Client: The target is a CHRD domain-containing protein from Sandaracinus amylolyticus: MIGLAVVGCGDDDEDAAFTSMLSLTTVEEVPVCPAAGADAMGSGDVLIDADGTSIRVMNLFYSGLSGPATAGHIHFGDRGEAGPVILPFADVTSPIDETFTAADYPASPPEGAPADFTAFVDAVRRGETYVNIHTEACAPGEIRAQIE

The starting nanobody, numbered sequentially, is: QVQLQESGGGLVQAGGSLRLSCAASGSISSNYAMGWYRQAPGKEREFVAGISRDGDTNYADSVKGRFTISRDNAKNTVYLQMNSLKPEDTAVYYCAVASGGLGLALLRYPNLVDYWGQGTQVTVSS

A model of the two together, with the target as the first chain:
């Protein structure tokens, strides 16, 4: 656990804030895109507040893509799996900075996905989600990082 | 968040026609595609048709020539005109939205659909 050092003297009623440093690479994608840019990569951070009420993707930079980014998401899925979109980014212009709350959770979640935002936050904390960036040449995704 | 409301489903005899509508409300990015999927009992959900904001279209081979997709950008509404219906077209039809620069390509992949509707039943009797 790095990125947040919490030194508490009292009783905490809630989980500590969660942080994850993202390293988006082509080899993390499922499937790996043959047309991906040779130097395609990205970096960024995910933060969940101590109350578990927001997920923030911040400082998400990318470069070397095969073409312009066309979409970006938080997906539900384990490393090595291709899972459904849960939280689409509104603006994929680098750098990406997006904050999600329960109001952003899908009204009709995909089958098998967490039923609500609270359950989704738990899935993020368990490493069951990932961030990726899509391009025209790599419609299933070009670069990806598990949130962990 | 985005809500999708389908309408226009129902029971129709083979050879007949139906027109489905899906209205989108809420905050959607300025650059998105809309489309339709369908799911028959015991089968995987399959792509039917999609249309980009600019009006480019894509159809599954099984419906090409019989189904026509169109949209009204002022109403954020997509339509599916279904002609020459066959019993094989019986399914729950789902509205789908994929946002981003090339949303039409993303609509072909169900795991890349950003938003789904709740579905409307189409039943084609023989």
């Amino acid at each position: 656990m790095i990125g947040l050092a919490v030194v508490g003297c009292g009783d905490d009623d809630e989980d500590a804030a969660f942080t994850s440093m993202l390293s988006l690479t082509t080899v993390e994608e499922v499937p790996v895109c043959p047309a991906a840019g040779a130097d395609a990569m990205g970096s960024g951070d995910v933060l969940i507040d101590a109350d578990g009420t927001s997920i923030r993707v911040m400082n998400l930079f990318y470069s070397g893509l095969s073409g312009p980014a066309t979409a970006g998401h938080i997906h539900f899925g384990d490393r090595g799996e291709a899972g459904p979109v849960i939280l689409p980014f509104a603006d994929v212009t680098s750098p990406i900075d997006e904050t999600f709350t329960a109001a952003d959770y899908p009204a009709s979640p995909p089958e098998g996905a967490p039923a609500d935002f609270t359950a989704f936050v738990d899935a993020v904390r368990r490493g069951e989600t990932y961030v990726n960036i899509h391009t025209e040449a790599c419609a299933p995704g070009e670069i990806r990082a598990q949130i962990e | 968040q985005v809500q999708l409301q389908e309408s226009g489903g129902g029971l129709v005899q083979a050879g007949g026609s139906l027109r489905l509508s899906c209205a989108a409300s809420g905050s959607i990015s300025s650059n998105y595609a809309m489309g339709w999927y369908r799911q028959a009992p015991g089968k995987e959900r399959e792509f039917v048709a999609g249309i980009s904001r600019d009006g480019d279209t894509n159809y599954a081979d099984s419906v090409k020539g019989r189904f026509t997709i169109s949209r009204d950008n002022a109403k954020n509404t997509v339509y599916l005109q279904m002609n020459s219906l066959k019993p094989e077209d019986t399914a729950v039809y789902y509205c789908a939205v994929a946002s981003g620069g090339l949303g039409l390509a993303l609509l072909r992949y169900p795991n890349l659909v950003d938003y789904w509707g709740q579905g409307t039943q189409v039943t084609v009797s023989s």

Consultant: The structures and binding effects here are model predictions, so experiments might show something different.

Client: Take L102Q+Y109D, both in the binder's CDR3. The start has no reliable pose to assign contacts from. Is predicted binding up, down or flat?

Consultant: Up, by a lot, making this the current lead. Neither Gln102 nor Asp109 touches the target consistently, so contacts don't explain the gain, and the credit can't be divided.

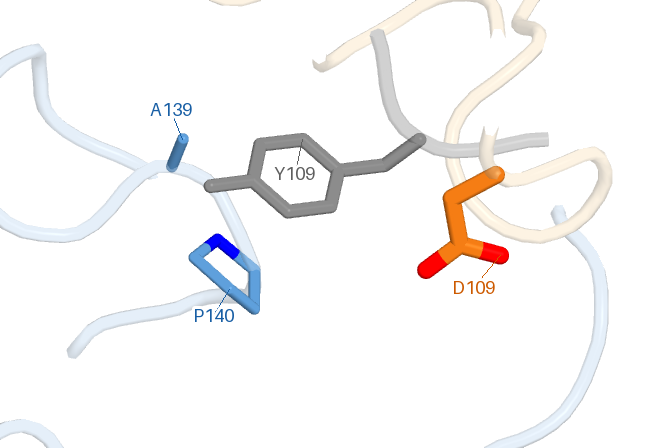
Y109D near target Ala139 and Pro140, with the old side chain gray, the new one orange and target residues blue. Each close-up shows one of several predicted models, with close polar atoms joined by dashes; the text counts only contacts that most of the models share.

Client: Binder Val113 only grazes target Val85. What is the expected affinity change for V113D?

Consultant: A large decrease, with no dependable pose left. A charge is probably costly beside that hydrophobic side chain.

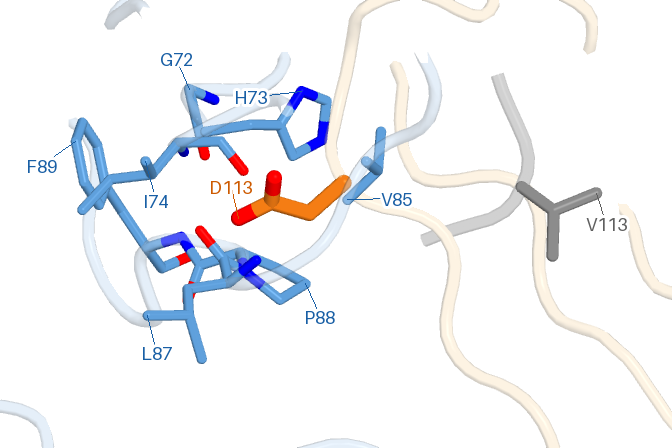
V113D overlaid on the lead's pose, near target His73, Val85 and Pro88.

Client: Binder Asn111 rests on target Gly83 and Pro84, hydrogen-bonds to Ala82's backbone and pairs backbones with Val85. Binder Leu112 sits against target Pro140. Should N111I+L112I go into affinity maturation?

Consultant: No; it is predicted to undermine binding badly, and the pose becomes uncertain. Isoleucine lacks asparagine's hydrogen-bonding amide and branches close to the backbone, but either mutation could be responsible.

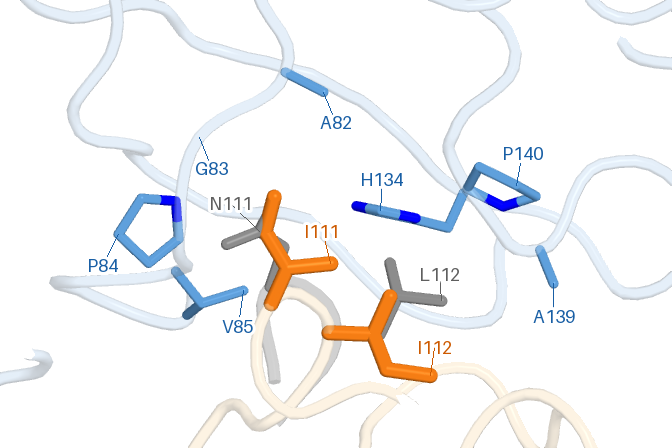
N111I+L112I overlaid on the lead's pose, near target Ala82 to Val85 and Pro140.

Client: Binder Gln102 has no stable contact, while Asp114 hydrogen-bonds to target His73 and leans on Pro88. Does Q102L+D114A loosen the hold?

Consultant: Yes, the modelled hold is much weaker, with no convincing pose. Alanine cannot keep the His73 bond, a plausible cause, though the return to Leu102 may contribute.

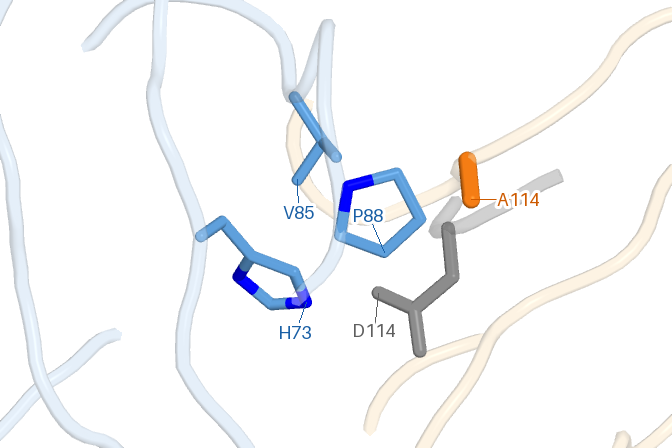
D114A with target His73, Val85 and Pro88.

Client: Binder Leu106, in CDR3, lies against target Ala139. With L106A, is binding up, down or flat?

Consultant: Up in the prediction, and this becomes the current lead. Ala106 makes no lasting contact, so the leucine's packing seems dispensable. The contacts don't show why trimming it helps.

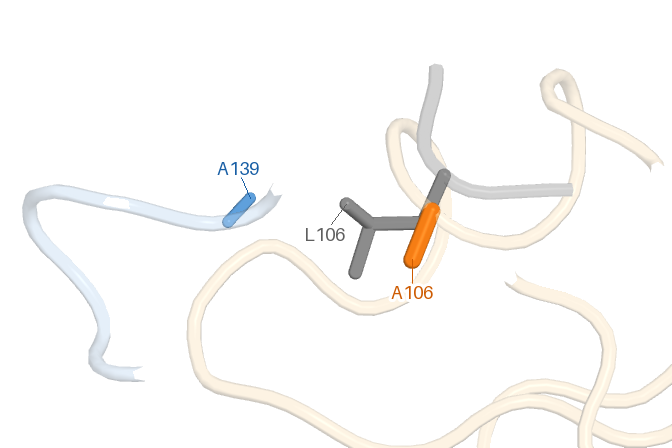
L106A with target Ala139.

Client: Binder Leu112 meets target Pro140, and Asp114 meets His73 and Pro88. What affinity change is expected for L112V+D114E?

Consultant: An increase, so both mutations join the current lead. Val112 brushes target Val85, His134, Ala139 and Pro140. Glu114 keeps the hydrogen bond and the Pro88 contact and also packs against His73, although binder Asn111 loses its backbone bond to Val85. Glutamate's extra reach may help, but neither mutation is isolated.

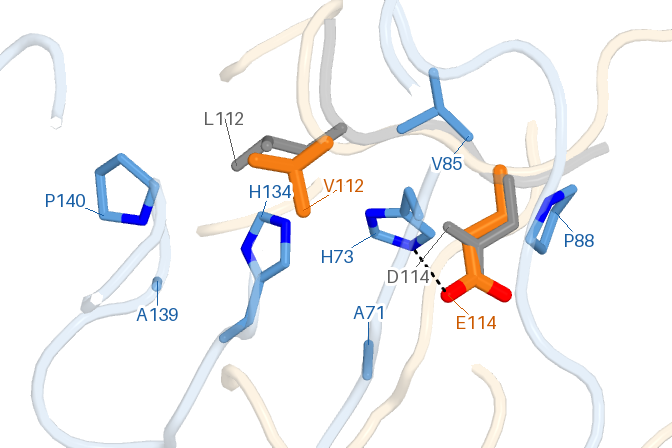
L112V+D114E with target His73, Val85, Pro88, His134, Ala139 and Pro140.

Client: Given those contacts of binder Glu114 with target His73 and Pro88, should E114Q go into affinity maturation?

Consultant: No; it is predicted to weaken binding. Gln114 keeps the same hydrogen bond and packing, which suggests that the negative charge matters. A carboxylate is a stronger acceptor than an amide for a histidine's hydrogen.

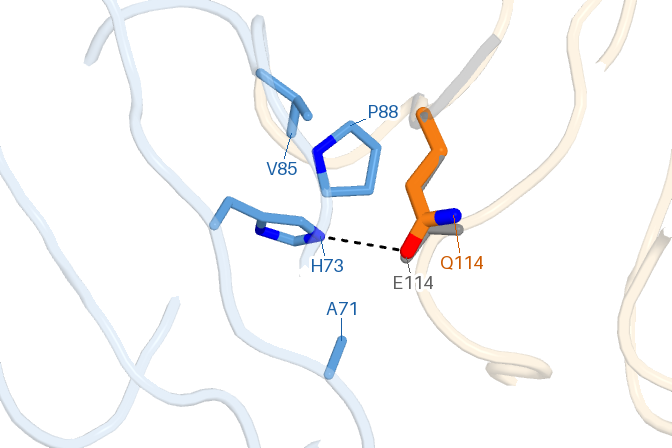
E114Q with target Ala71, His73, Val85 and Pro88.

Client: Binder Asn111 still rests on target Gly83 and Pro84. Does N111G reduce the hold?

Consultant: Yes, the computed hold drops sharply and the pose is no longer credible. Glycine removes the side chain covering that target loop and probably makes CDR3 floppier. This single mutation shows the model's dependence on Asn111.

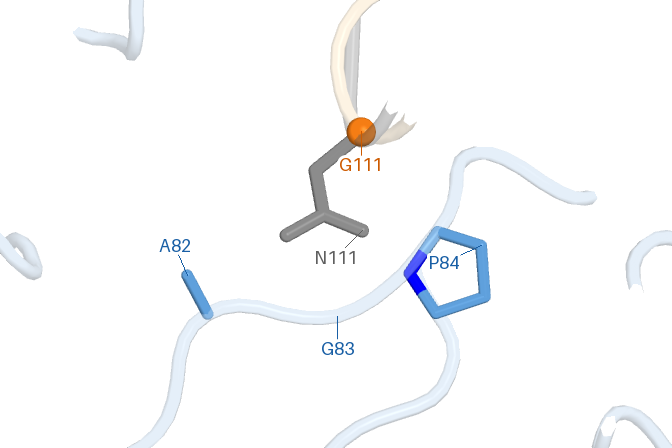
N111G overlaid on the lead's pose, near target Ala82, Gly83 and Pro84.

Client: Binder Ala33, in CDR1, has no regular contact with the target. Up, down or flat for A33D?

Consultant: Predicted binding goes up, and Asp33 stays in the current lead. It has no regular contact either, so any effect is presumably indirect.

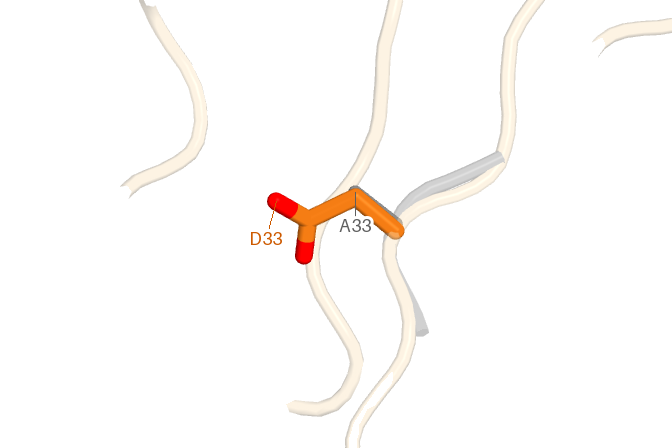
A33D, with no target residue close enough to draw.

Client: Binder Met34, also in CDR1, makes no consistent target contact, whereas Glu114 engages target His73 and Pro88. What is the expected affinity change for M34D+E114N?

Consultant: A large decrease, without a trustworthy pose. Asn114 is shorter and uncharged, and this methionine usually points into a nanobody's core, where aspartate would fit poorly. Either could do harm.

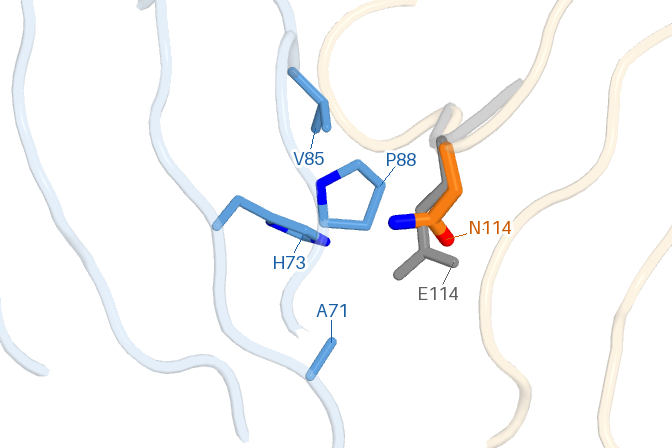
E114N overlaid on the lead's pose, near target His73, Val85 and Pro88.

Client: In the current lead, binder Gln102 hydrogen-bonds to target Thr70 and lies against His134 and Ala139, while Glu114 holds His73 and Pro88. Should Q102L+E114D go into affinity maturation?

Consultant: It's optional; predicted binding is about the same, and the current lead stands. Leu102 keeps the packing without the Thr70 bond. Asp114 keeps the His73 bond and Pro88 contact but no longer packs against the histidine. Unless the effects cancel, the Thr70 bond is dispensable and either acid serves.

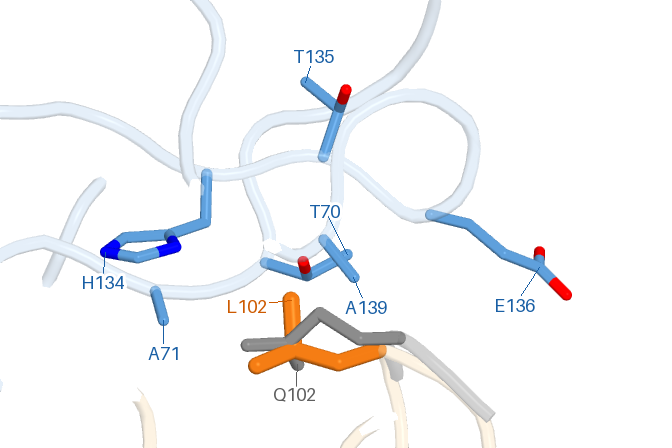
Q102L with target Thr70, His134 and Ala139.

Client: Binder Gln102 meets target Thr70, His134 and Ala139, and Val112 lightly touches Val85, His134, Ala139 and Pro140. Does Q102K+V112Y weaken the hold?

Consultant: Yes, greatly in the model, which finds no reliable pose. Tyrosine may be too bulky for that space, or lysine's positive charge may be unwelcome by His134.

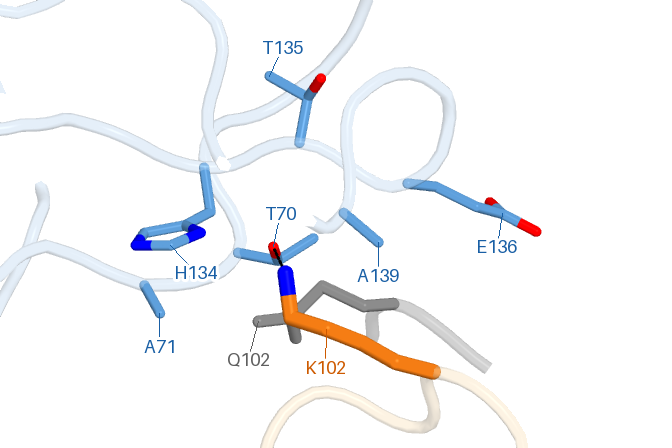
Q102K with target Thr70, His134, Glu136 and Ala139.

Client: Binder Gly101 just reaches target Thr70 and Glu136, and Asn111 covers Gly83 and Pro84. Is G101H+N111S up, down or flat?

Consultant: Far down in the prediction, with the pose unresolved. Histidine might crowd the CDR3 loop, but shrinking Asn111 could be enough, as it is with glycine.

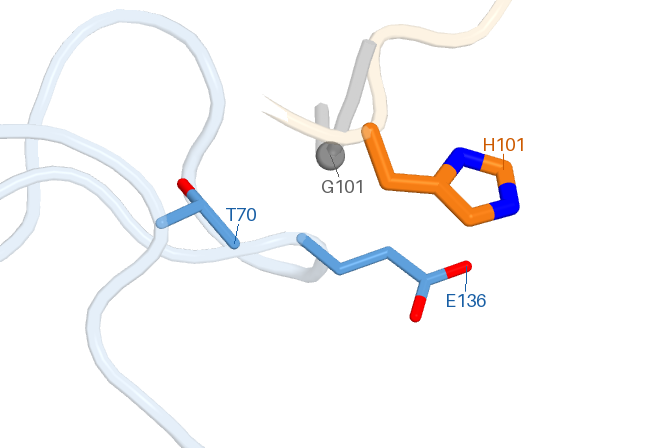
G101H overlaid on the lead's pose, near target Thr70 and Glu136.

Client: Again, binder Asn111 sits on target Gly83 and Pro84, with Val112 skimming Val85, His134, Ala139 and Pro140. What affinity change is expected for N111T+V112W?

Consultant: A steep decrease, and no settled pose. Threonine is polar but has a different shape from asparagine, and tryptophan may overfill the space at 112. The two effects can't be separated.

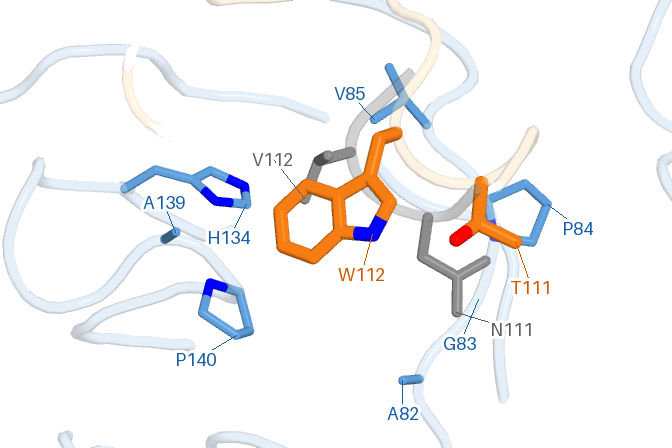
N111T+V112W with target Gly83, Pro84, Val85, His134, Ala139 and Pro140.

Client: Should N111L+E114Y go into affinity maturation? It changes the binder's contacts with target Gly83 and Pro84 at 111, and His73 and Pro88 at 114.

Consultant: No; predicted binding suffers severely and the pose is doubtful. Leucine is near asparagine's size but nonpolar, while tyrosine trades the acid for a bulky ring. Both positions are sensitive alone, so both may contribute.

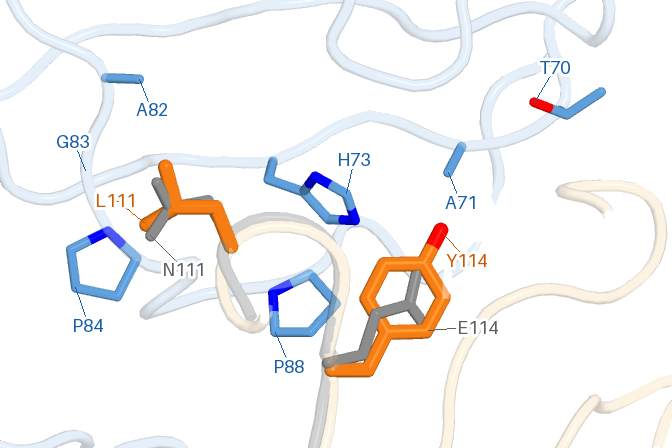
N111L+E114Y overlaid on the lead's pose, near target His73, Gly83, Pro84 and Pro88.

Client: Does E114N alone, replacing the binder glutamate that contacts target His73 and Pro88, reduce the hold?

Consultant: Yes, the predicted hold is far weaker, with no secure pose, so this mutation could account for the M34D+E114N result. Glutamine loses only the charge and aspartate only the length; losing both seems too much.

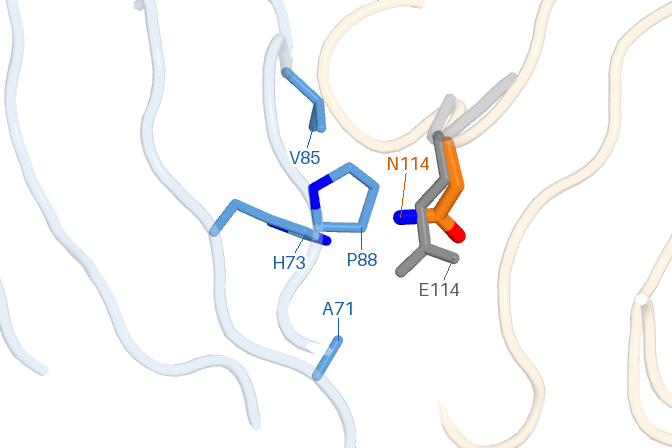
E114N overlaid on the lead's pose, near target Ala71, His73, Val85 and Pro88.

Client: Which design is best overall?

Consultant: The one carrying A33D+L102Q+L106A+Y109D+L112V+D114E, which has a confident modelled interface and is predicted to bind far better than the start: QVQLQESGGGLVQAGGSLRLSCAASGSISSNYDMGWYRQAPGKEREFVAGISRDGDTNYADSVKGRFTISRDNAKNTVYLQMNSLKPEDTAVYYCAVASGGQGLAALRDPNVVEYWGQGTQVTVSS

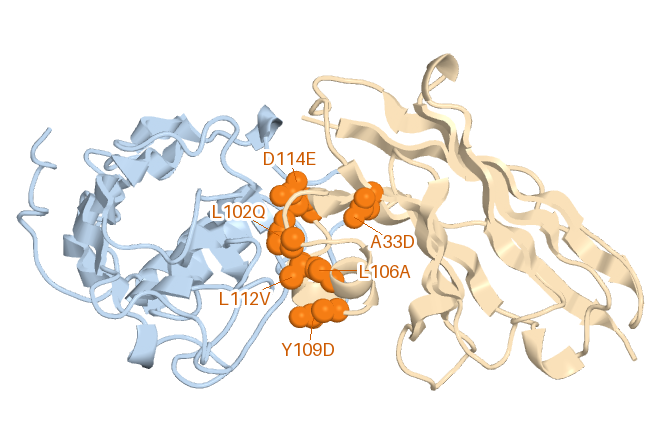
The final complex, with the target pale blue, the binder pale orange and side chains that differ from the start as orange spheres.

Client: What does this target want from a binder?

Consultant: The predictions favor an interface carried mainly by CDR3. They call most clearly for an acid at binder position 114, facing target His73 and Pro88, and asparagine at 111, over Gly83 and Pro84. Valine or leucine suits 112, near target Pro140, and glutamine or leucine can fill 102, against His134 and Ala139. Small Ala106 and acidic Asp33 are favored for reasons the contacts leave open.

Further modelled contacts, untested by mutation, are hydrogen bonds from binder Ser99 to target Thr70's backbone and from framework Gln39 to target Glu111, plus packing of binder Tyr115 on target Pro88 and framework Trp116 on target Pro110.

The predictions argue against neutralizing 114, replacing Asn111 or putting aspartate at 113. Aromatics at 112, lysine at 102, histidine at 101 and aspartate at 34 are also suspect, though each appears only alongside another mutation.